# Nanobody design against a Salibacterium DUF2513 domain-containing protein

The starting design was a 118-residue nanobody seated across helices and loops of a DUF2513 domain-containing protein from Salibacterium.

Target sequence: MNRELTRELLLLVDAVADGLLSFDLTEVTQIYLPDEDSATIDVHIDRIAESGLLQMKHDRVVGLSSAGREFLS

Starting nanobody: QVQLVESGGGLVRPGGSLRLSCAASGSISNALIAGWYRQAPGKQRELVARIDFFGSTVYADSVKGRFTISRDNAKNAVYLQMNSLKPEDTAVYYCNALYKLGTLQKYWGQGTQVTVSS

A model of the two together, with the target as the first chain:
């Protein structure tokens, strides 16, 4: 697991979540990080969600959790 | 390193207009996502508008129809045209941008004051 990629994904979530109700993080990473390996991205998304770093509504991301924001600080 | 410098703030009467500019220093690629945030005294900072690399925009409900975000890729600059200004728009306005400079990096400007008062 790449800690820097984790930080980048959380930065991307933080930047995208403002002004939206919810979004699909896989789709967002395909738009903004197209050169990253998709299998690597998917593993990191799963771990980030499993670790409670995202605030979720159903199966969509609404933003960073408190833990996710603390990870960035 | 990137520095973001805001300009265009000032004092204006209700119903007036201002145009904010955010210029990035240095030789860099254009931002993936750039935006304007504002913070009034005693309140949390809030998104006003953002624009991505493809030109897709998001606006806060309170500014829709009055504010327009745009970008000039040749100048590596982002603009906020603010029309029909209200006293409620009084705040410090901050530019924010997310760059892919090897890794993703986020930058904030130092802010520009907008005051709407009769």
């Amino acid at each position: 697991m790449n800690r820097e990629l984790t930080r980048e994904l959380l930065l991307l979530v933080d930047a995208v979540a403002d002004g939206l109700l919810s979004f699909d993080l896989t789709e967002v990473t395909q738009i903004y990080l197209p050169d990253e390996d998709s299998a690597t991205i998917d593993v990191h998304i799963d771990r980030i969600a499993e670790s409670g770093l995202l605030q979720m509504k159903h199966d969509r991301v609404v933003g960073l959790s408190s833990a996710g924001r603390e990870f960035l600080s | 390193q990137v520095q973001l410098v805001e300009s265009g703030g000032g004092l204006v009467r209700p119903g007036g207009s201002l145009r904010l500019s955010c210029a990035a220093s240095g030789s860099i690629s254009n931002a993936l996502i750039a935006g304007w945030y504002r913070q009034a005294p005693g309140k949390q900072r809030e998104l006003v508008a953002r624009i991505d690399f493809f030109g897709s925009t998001v606006y806060a409900d309170s500014v829709k129809g009055r504010f327009t975000i745009s970008r000039d890729n040749a100048k590596n600059a982002v603009y906020l045209q603010m029309n029909s200004l209200k006293p409620e728009d009084t705040a410090v306005y901050y530019c924010n941008a997310l760059y892919k400079l090897g890794t993703l990096q986020k930058y904030w400007g130092q802010g520009t004051q907008v005051t709407v008062s009769s």

All structures and effects on binding were computed rather than measured. Numbering is sequential along each chain, and residues belong to the nanobody unless marked as the target's.

CDR3 lay along the helical stretch carrying target E8, L11, L12 and D14. R50, V58 and framework residues Y37 and L47 gathered around target V16 to G19, while I33, D52 and F54 met target I31 and Y32.

1. The first mutant combined R50K, F54L and Q105N. R50 had hydrogen-bonded to the backbone of target V16 and D18, F54 had rested on target I31, and Q105 had no steady partner. Together the mutations favored predicted binding and were carried forward. K50 added a bond to the backbone of target A15, and I33 and F53 gained packing, although L54 only grazed target I31 and K100 lost its salt bridges. Lysine may suit the carbonyls at this helix end, but its contribution was not isolated.

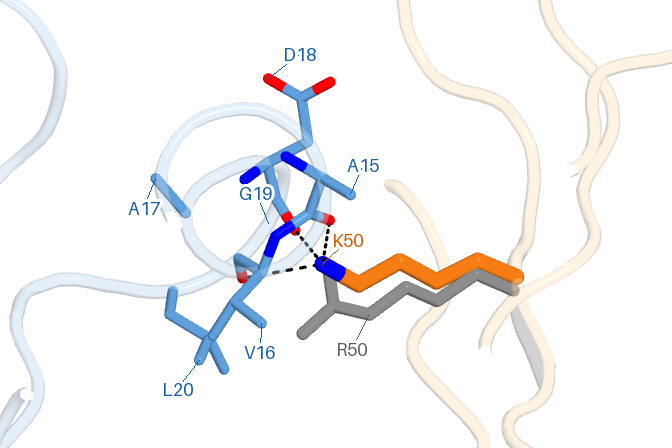
R50K beside target A15 to L20, with the old side chain gray, the new one orange and target residues blue. In every panel, a dashed line is a polar contact in that particular model; the text counts only contacts that most of the models share.

2. L98S and N105Y changed CDR3, where L98 had packed against target L12 and N105 had brushed target R7 and L11. The prediction was sharply reduced binding relative to the best design so far. The mutant could not be placed reliably; serine may have given up a hydrophobic contact, or tyrosine may have crowded the helix.

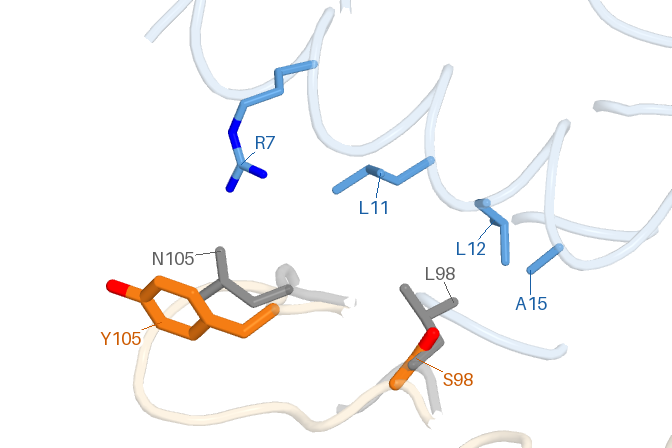
L98S and N105Y overlaid on the earlier pose, near target R7, L11, L12 and A15.

3. D52L and V58I altered CDR2, where D52 had hydrogen-bonded to target Y32 and V58 had touched target G19. Predicted affinity sank far below that of the best design so far. No dependable pose emerged. Leucine's inability to keep the hydrogen bond seemed a likelier cause than the conservative V58I.

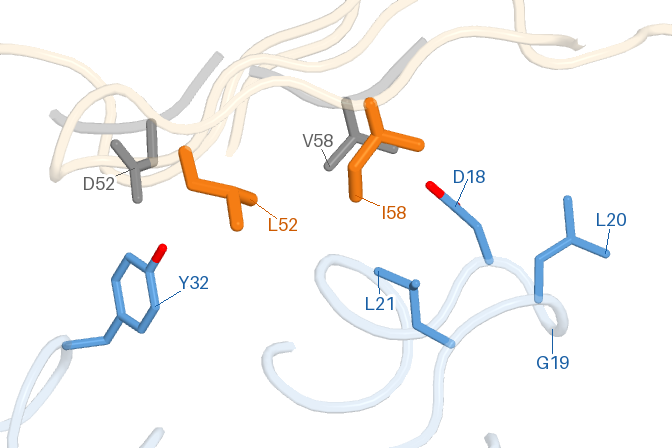
D52L and V58I with target D18 to L21 and Y32.

4. L32I and D52Y replaced two neighbors of target Y32, and N105A shortened a residue lightly touching target R7 and L11. In the prediction, this mutant performed far worse than the best design so far. Its placement was uncertain, but tyrosine may have been too bulky for the space aspartate had occupied.

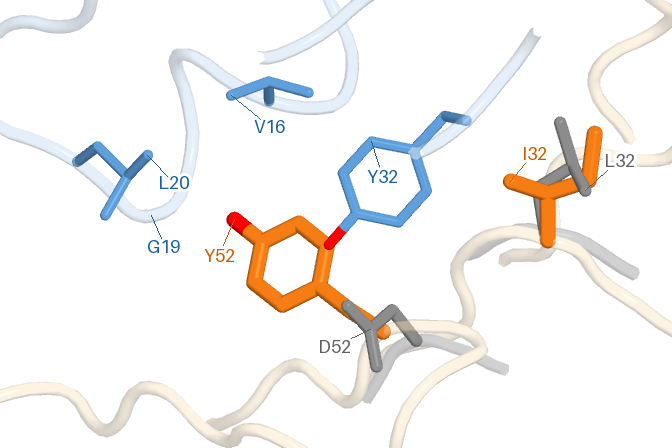
L32I and D52Y with target V16, G19, L20 and Y32.

5. I28L changed a CDR1 residue without steady target contact, and L104I a CDR3 residue lying against target E8 and L33. The pair favored modelled binding, and both were kept. I104 retained the backbone bonds to target R7 and E8, it and L98 both reached target L11, and K100 regained its salt bridge to target E36. Better coverage of the helix's hydrophobic face was a plausible reason, though I28L could have acted indirectly.

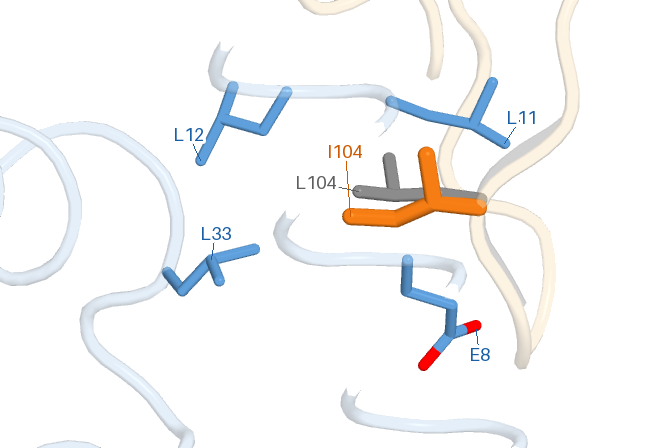
L104I among target E8, L11, L12 and L33.

6. I33E and K100Y came next. I33 in CDR1 had packed against target A15, V16 and Y32, and K100 had touched target L33 while pairing with target E36. Computed binding fell steeply, and no convincing pose remained. Glutamate probably suited the nonpolar patch poorly, while tyrosine removed a charge complementary to the acidic surface.

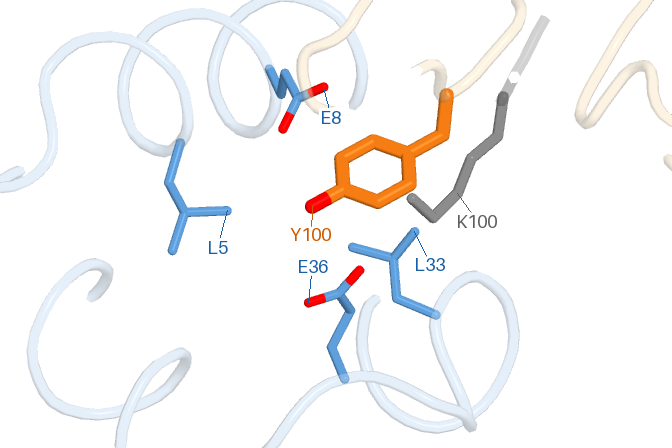
K100Y overlaid on the earlier pose, near target L5, E8, L33 and E36.

7. F53V and L98I changed residues that had covered target I31 and Y32, and target L11 and L12, respectively. Predicted affinity stayed about level with the best design so far, and neither was adopted. V53 kept only target Y32, I98 shifted to target A15, and L32 and I104 lost some packing. L54 settled onto target I31, perhaps compensating.

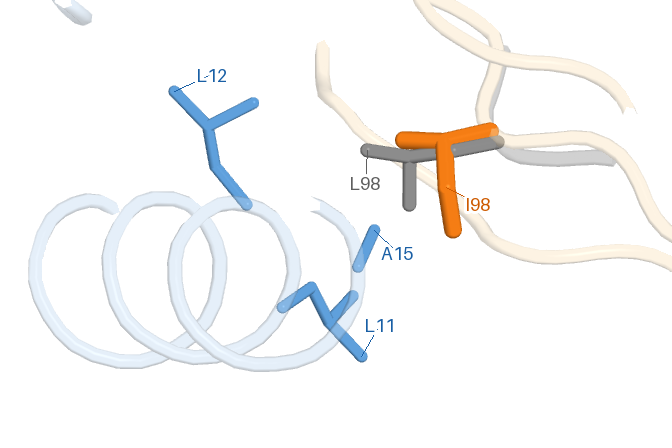
L98I with target L11, L12 and A15.

8. I33Q, K100Y and K106M replaced the isoleucine on target A15, V16 and Y32 and the lysines paired with target E36 and D14. The mutant was predicted to perform far worse than the best design so far. It had no trustworthy pose, possibly because lost charge pairing compounded the cost of a polar residue at position 33.

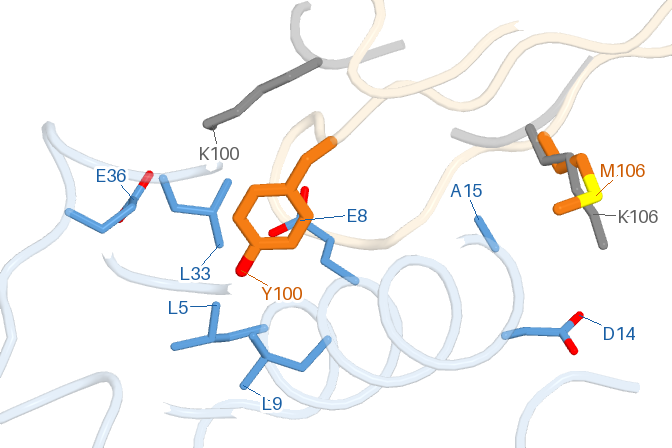
K100Y and K106M overlaid on the earlier pose, near target E8, D14, L33 and E36.

9. L32I, I33T and F53L changed residues around target Y32; I33 had also touched target A15 and V16, and F53 target I31. The set disfavored predicted binding. I32 gained target L12, but T33 merely brushed target A15 and L53 lost target I31. Thinner hydrophobic packing probably outweighed the gains.

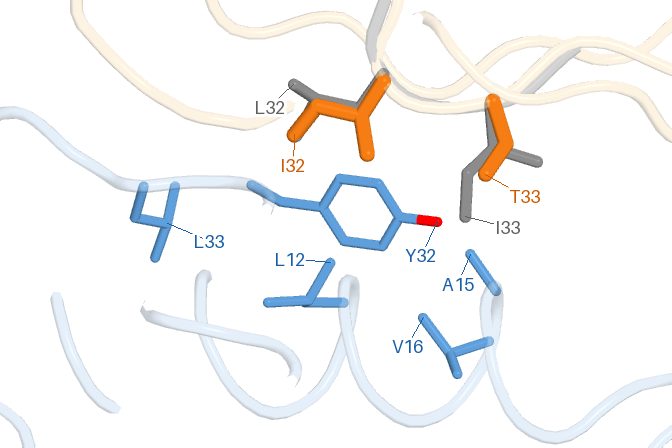
L32I and I33T with target L12, A15, V16 and Y32.

10. L54Y, L98I and N105L were combined. L54 had grazed target I31, L98 had covered target L11 and L12, and N105 by now hydrogen-bonded to target R7. The computed result was greatly reduced binding, with the placement unresolved. Because L98I had been tolerated in mutant 7, suspicion fell on the larger residue at 54 or the lost polar group at 105.

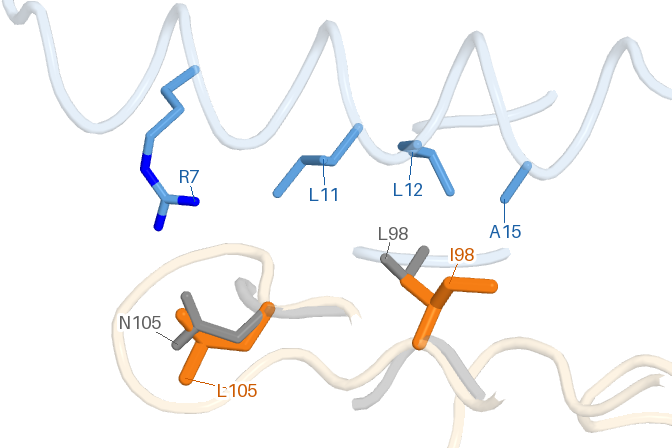
L98I and N105L overlaid on the earlier pose, near target R7, L11, L12 and A15.

11. L32N alone replaced the CDR1 leucine resting against target Y32. Expected affinity dropped far below that of the best design so far, and no reliable complex was found. Asparagine is similar in size but polar, suggesting that hydrophobicity mattered here, for either the contact or the loop's shape.

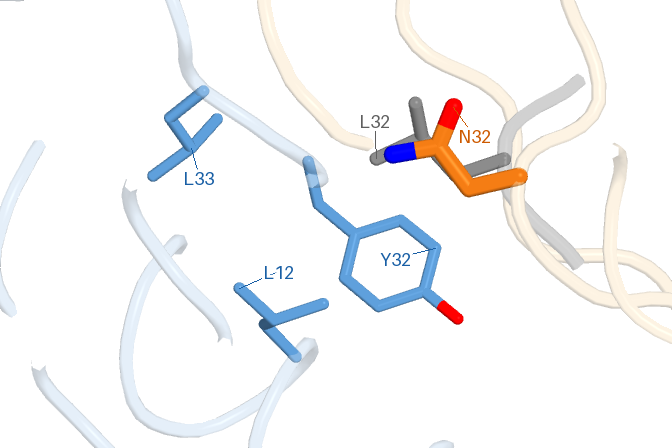
L32N with target L12, Y32 and L33.

12. K50R and F53S changed the lysine bonded to the backbone of target A15, V16 and D18 and the ring against target I31 and Y32. The modelled mutant performed worse than the best design so far. R50 kept those bonds, whereas S53 scarcely reached target Y32 and I33 lost target V16, making the missing ring the likelier cause.

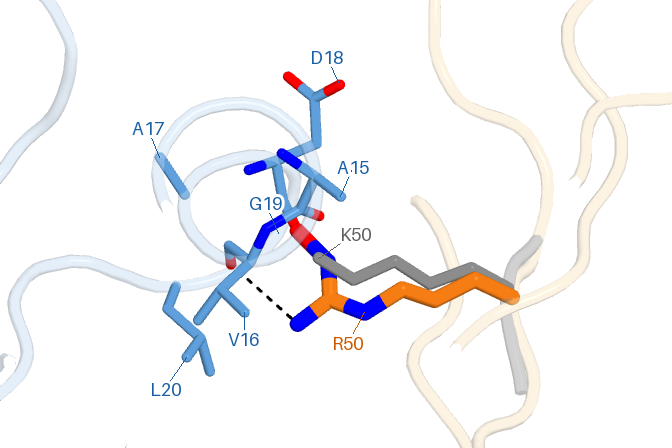
K50R beside target A15 to L20.

13. L32M and D52P replaced a packing partner and a hydrogen-bond partner of target Y32. They strongly disfavored predicted binding. M32 kept its contact, but P52 lost the bond, and although L54 gained contacts, the hold on target V16 and D18 loosened. Proline may have reshaped CDR2 as well as removing the carboxylate.

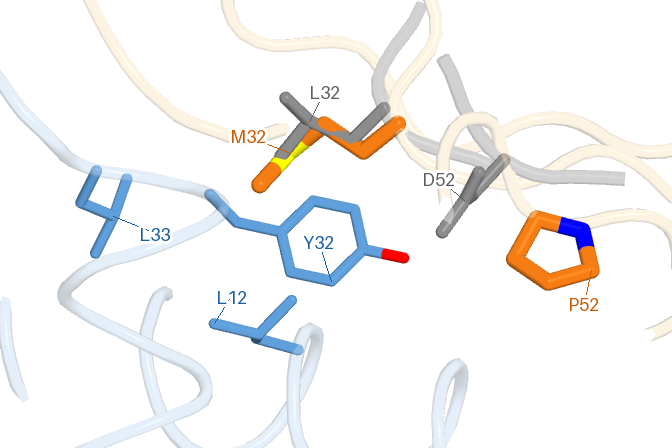
L32M and D52P with target L12, Y32 and L33.

14. L32I, I33P and D52W all altered residues in contact with target Y32. The prediction was much weaker binding, without a credible pose. L32I had still allowed a pose in mutant 9, so backbone strain from proline or crowding by tryptophan seemed more likely responsible.

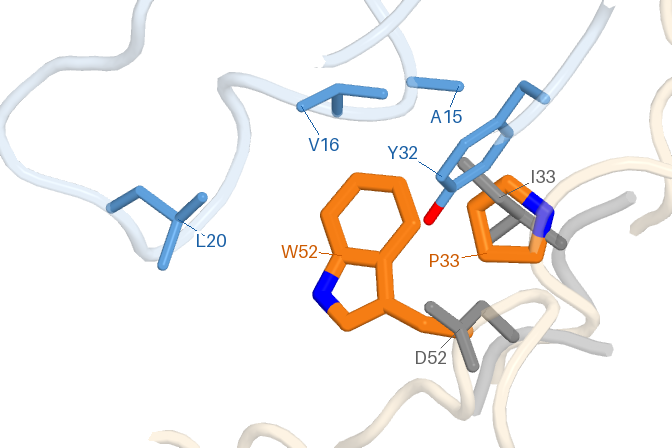
I33P and D52W overlaid on the earlier pose, near target A15, V16, L20 and Y32.

15. K100N alone removed the lysine that had lain on target L33 and paired with target E36. Computed affinity remained roughly level with the best design so far, and lysine was retained. N100 only skimmed target L33, and T103 lost target E8. The salt bridge therefore appeared dispensable, and its loss alone was unlikely to explain mutants 6 and 8.

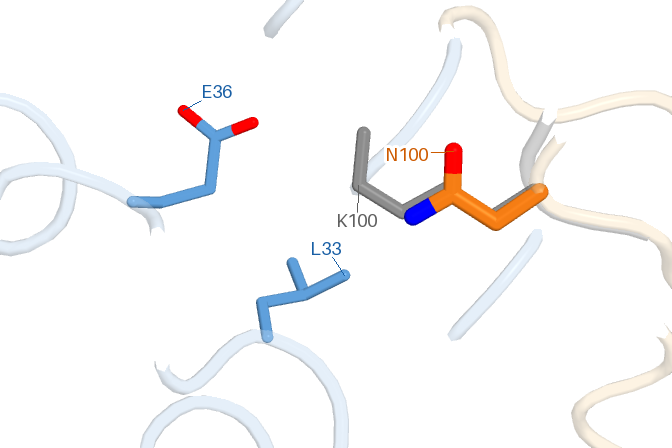
K100N with target L33 and E36.

16. F53Y added a hydroxyl to the CDR2 ring lying against target I31 and Y32. The mutant was predicted to perform better than the best design so far and replaced it. Y53 stayed on target Y32 and hydrogen-bonded to the backbone of target I31, while I104 lost target L33. Adding a polar anchor while keeping the ring probably explained the gain.

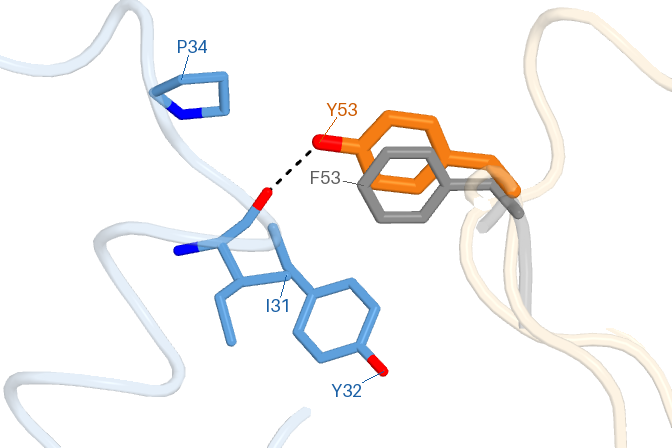
F53Y with target I31, Y32 and P34.

17. K50W, K100I and I104D replaced the lysine bonded to target A15, V16 and D18, the lysine paired with target E36, and the isoleucine on target E8 and L11. They heavily disfavored modelled binding and left no dependable pose. Tryptophan probably could not reproduce lysine's bonds, and aspartate may have been repelled by target E8.

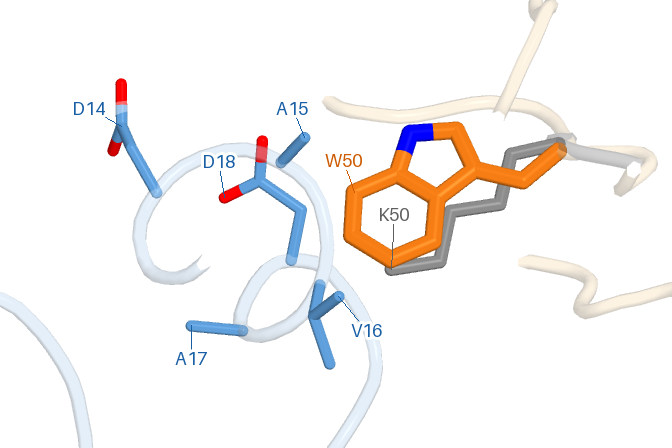
K50W overlaid on the earlier pose, near target D14 to D18.

The best design overall was mutant 16, carrying I28L, R50K, F53Y, F54L, L104I and Q105N. Its predicted binding was far better than the starting design's, with a confidently modelled interface.

Final nanobody: QVQLVESGGGLVRPGGSLRLSCAASGSLSNALIAGWYRQAPGKQRELVAKIDYLGSTVYADSVKGRFTISRDNAKNAVYLQMNSLKPEDTAVYYCNALYKLGTINKYWGQGTQVTVSS

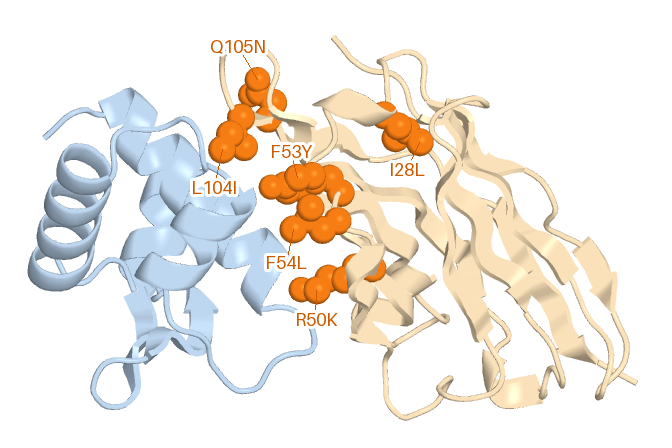
The final complex, with the target pale blue, the nanobody pale orange and side chains that differ from the start as orange spheres.

The predictions favored surrounding target Y32 with hydrophobic L32 and I33, a short hydrogen-bonding D52, and a tyrosine at 53 that also reached the target backbone. Single mutations supported the choices at 32 and 53; those at 33 and 52 were inferred from combinations. At target A15 to G19, the preferred arrangement was K50 bonding to backbone, flanked by Y37, L47 and V58. Along the helix, it was aliphatic residues at 98 and 104 over target L11, with N105 bonding to target R7 and K106 pairing with target D14. Position 100 tolerated losing its charge. The changes to avoid, judged mostly from combined mutations, were polar residues at 32, 33, 98 or 104, loss of the ring at 53, tryptophan at 50, and bulky, nonpolar or proline replacements for D52.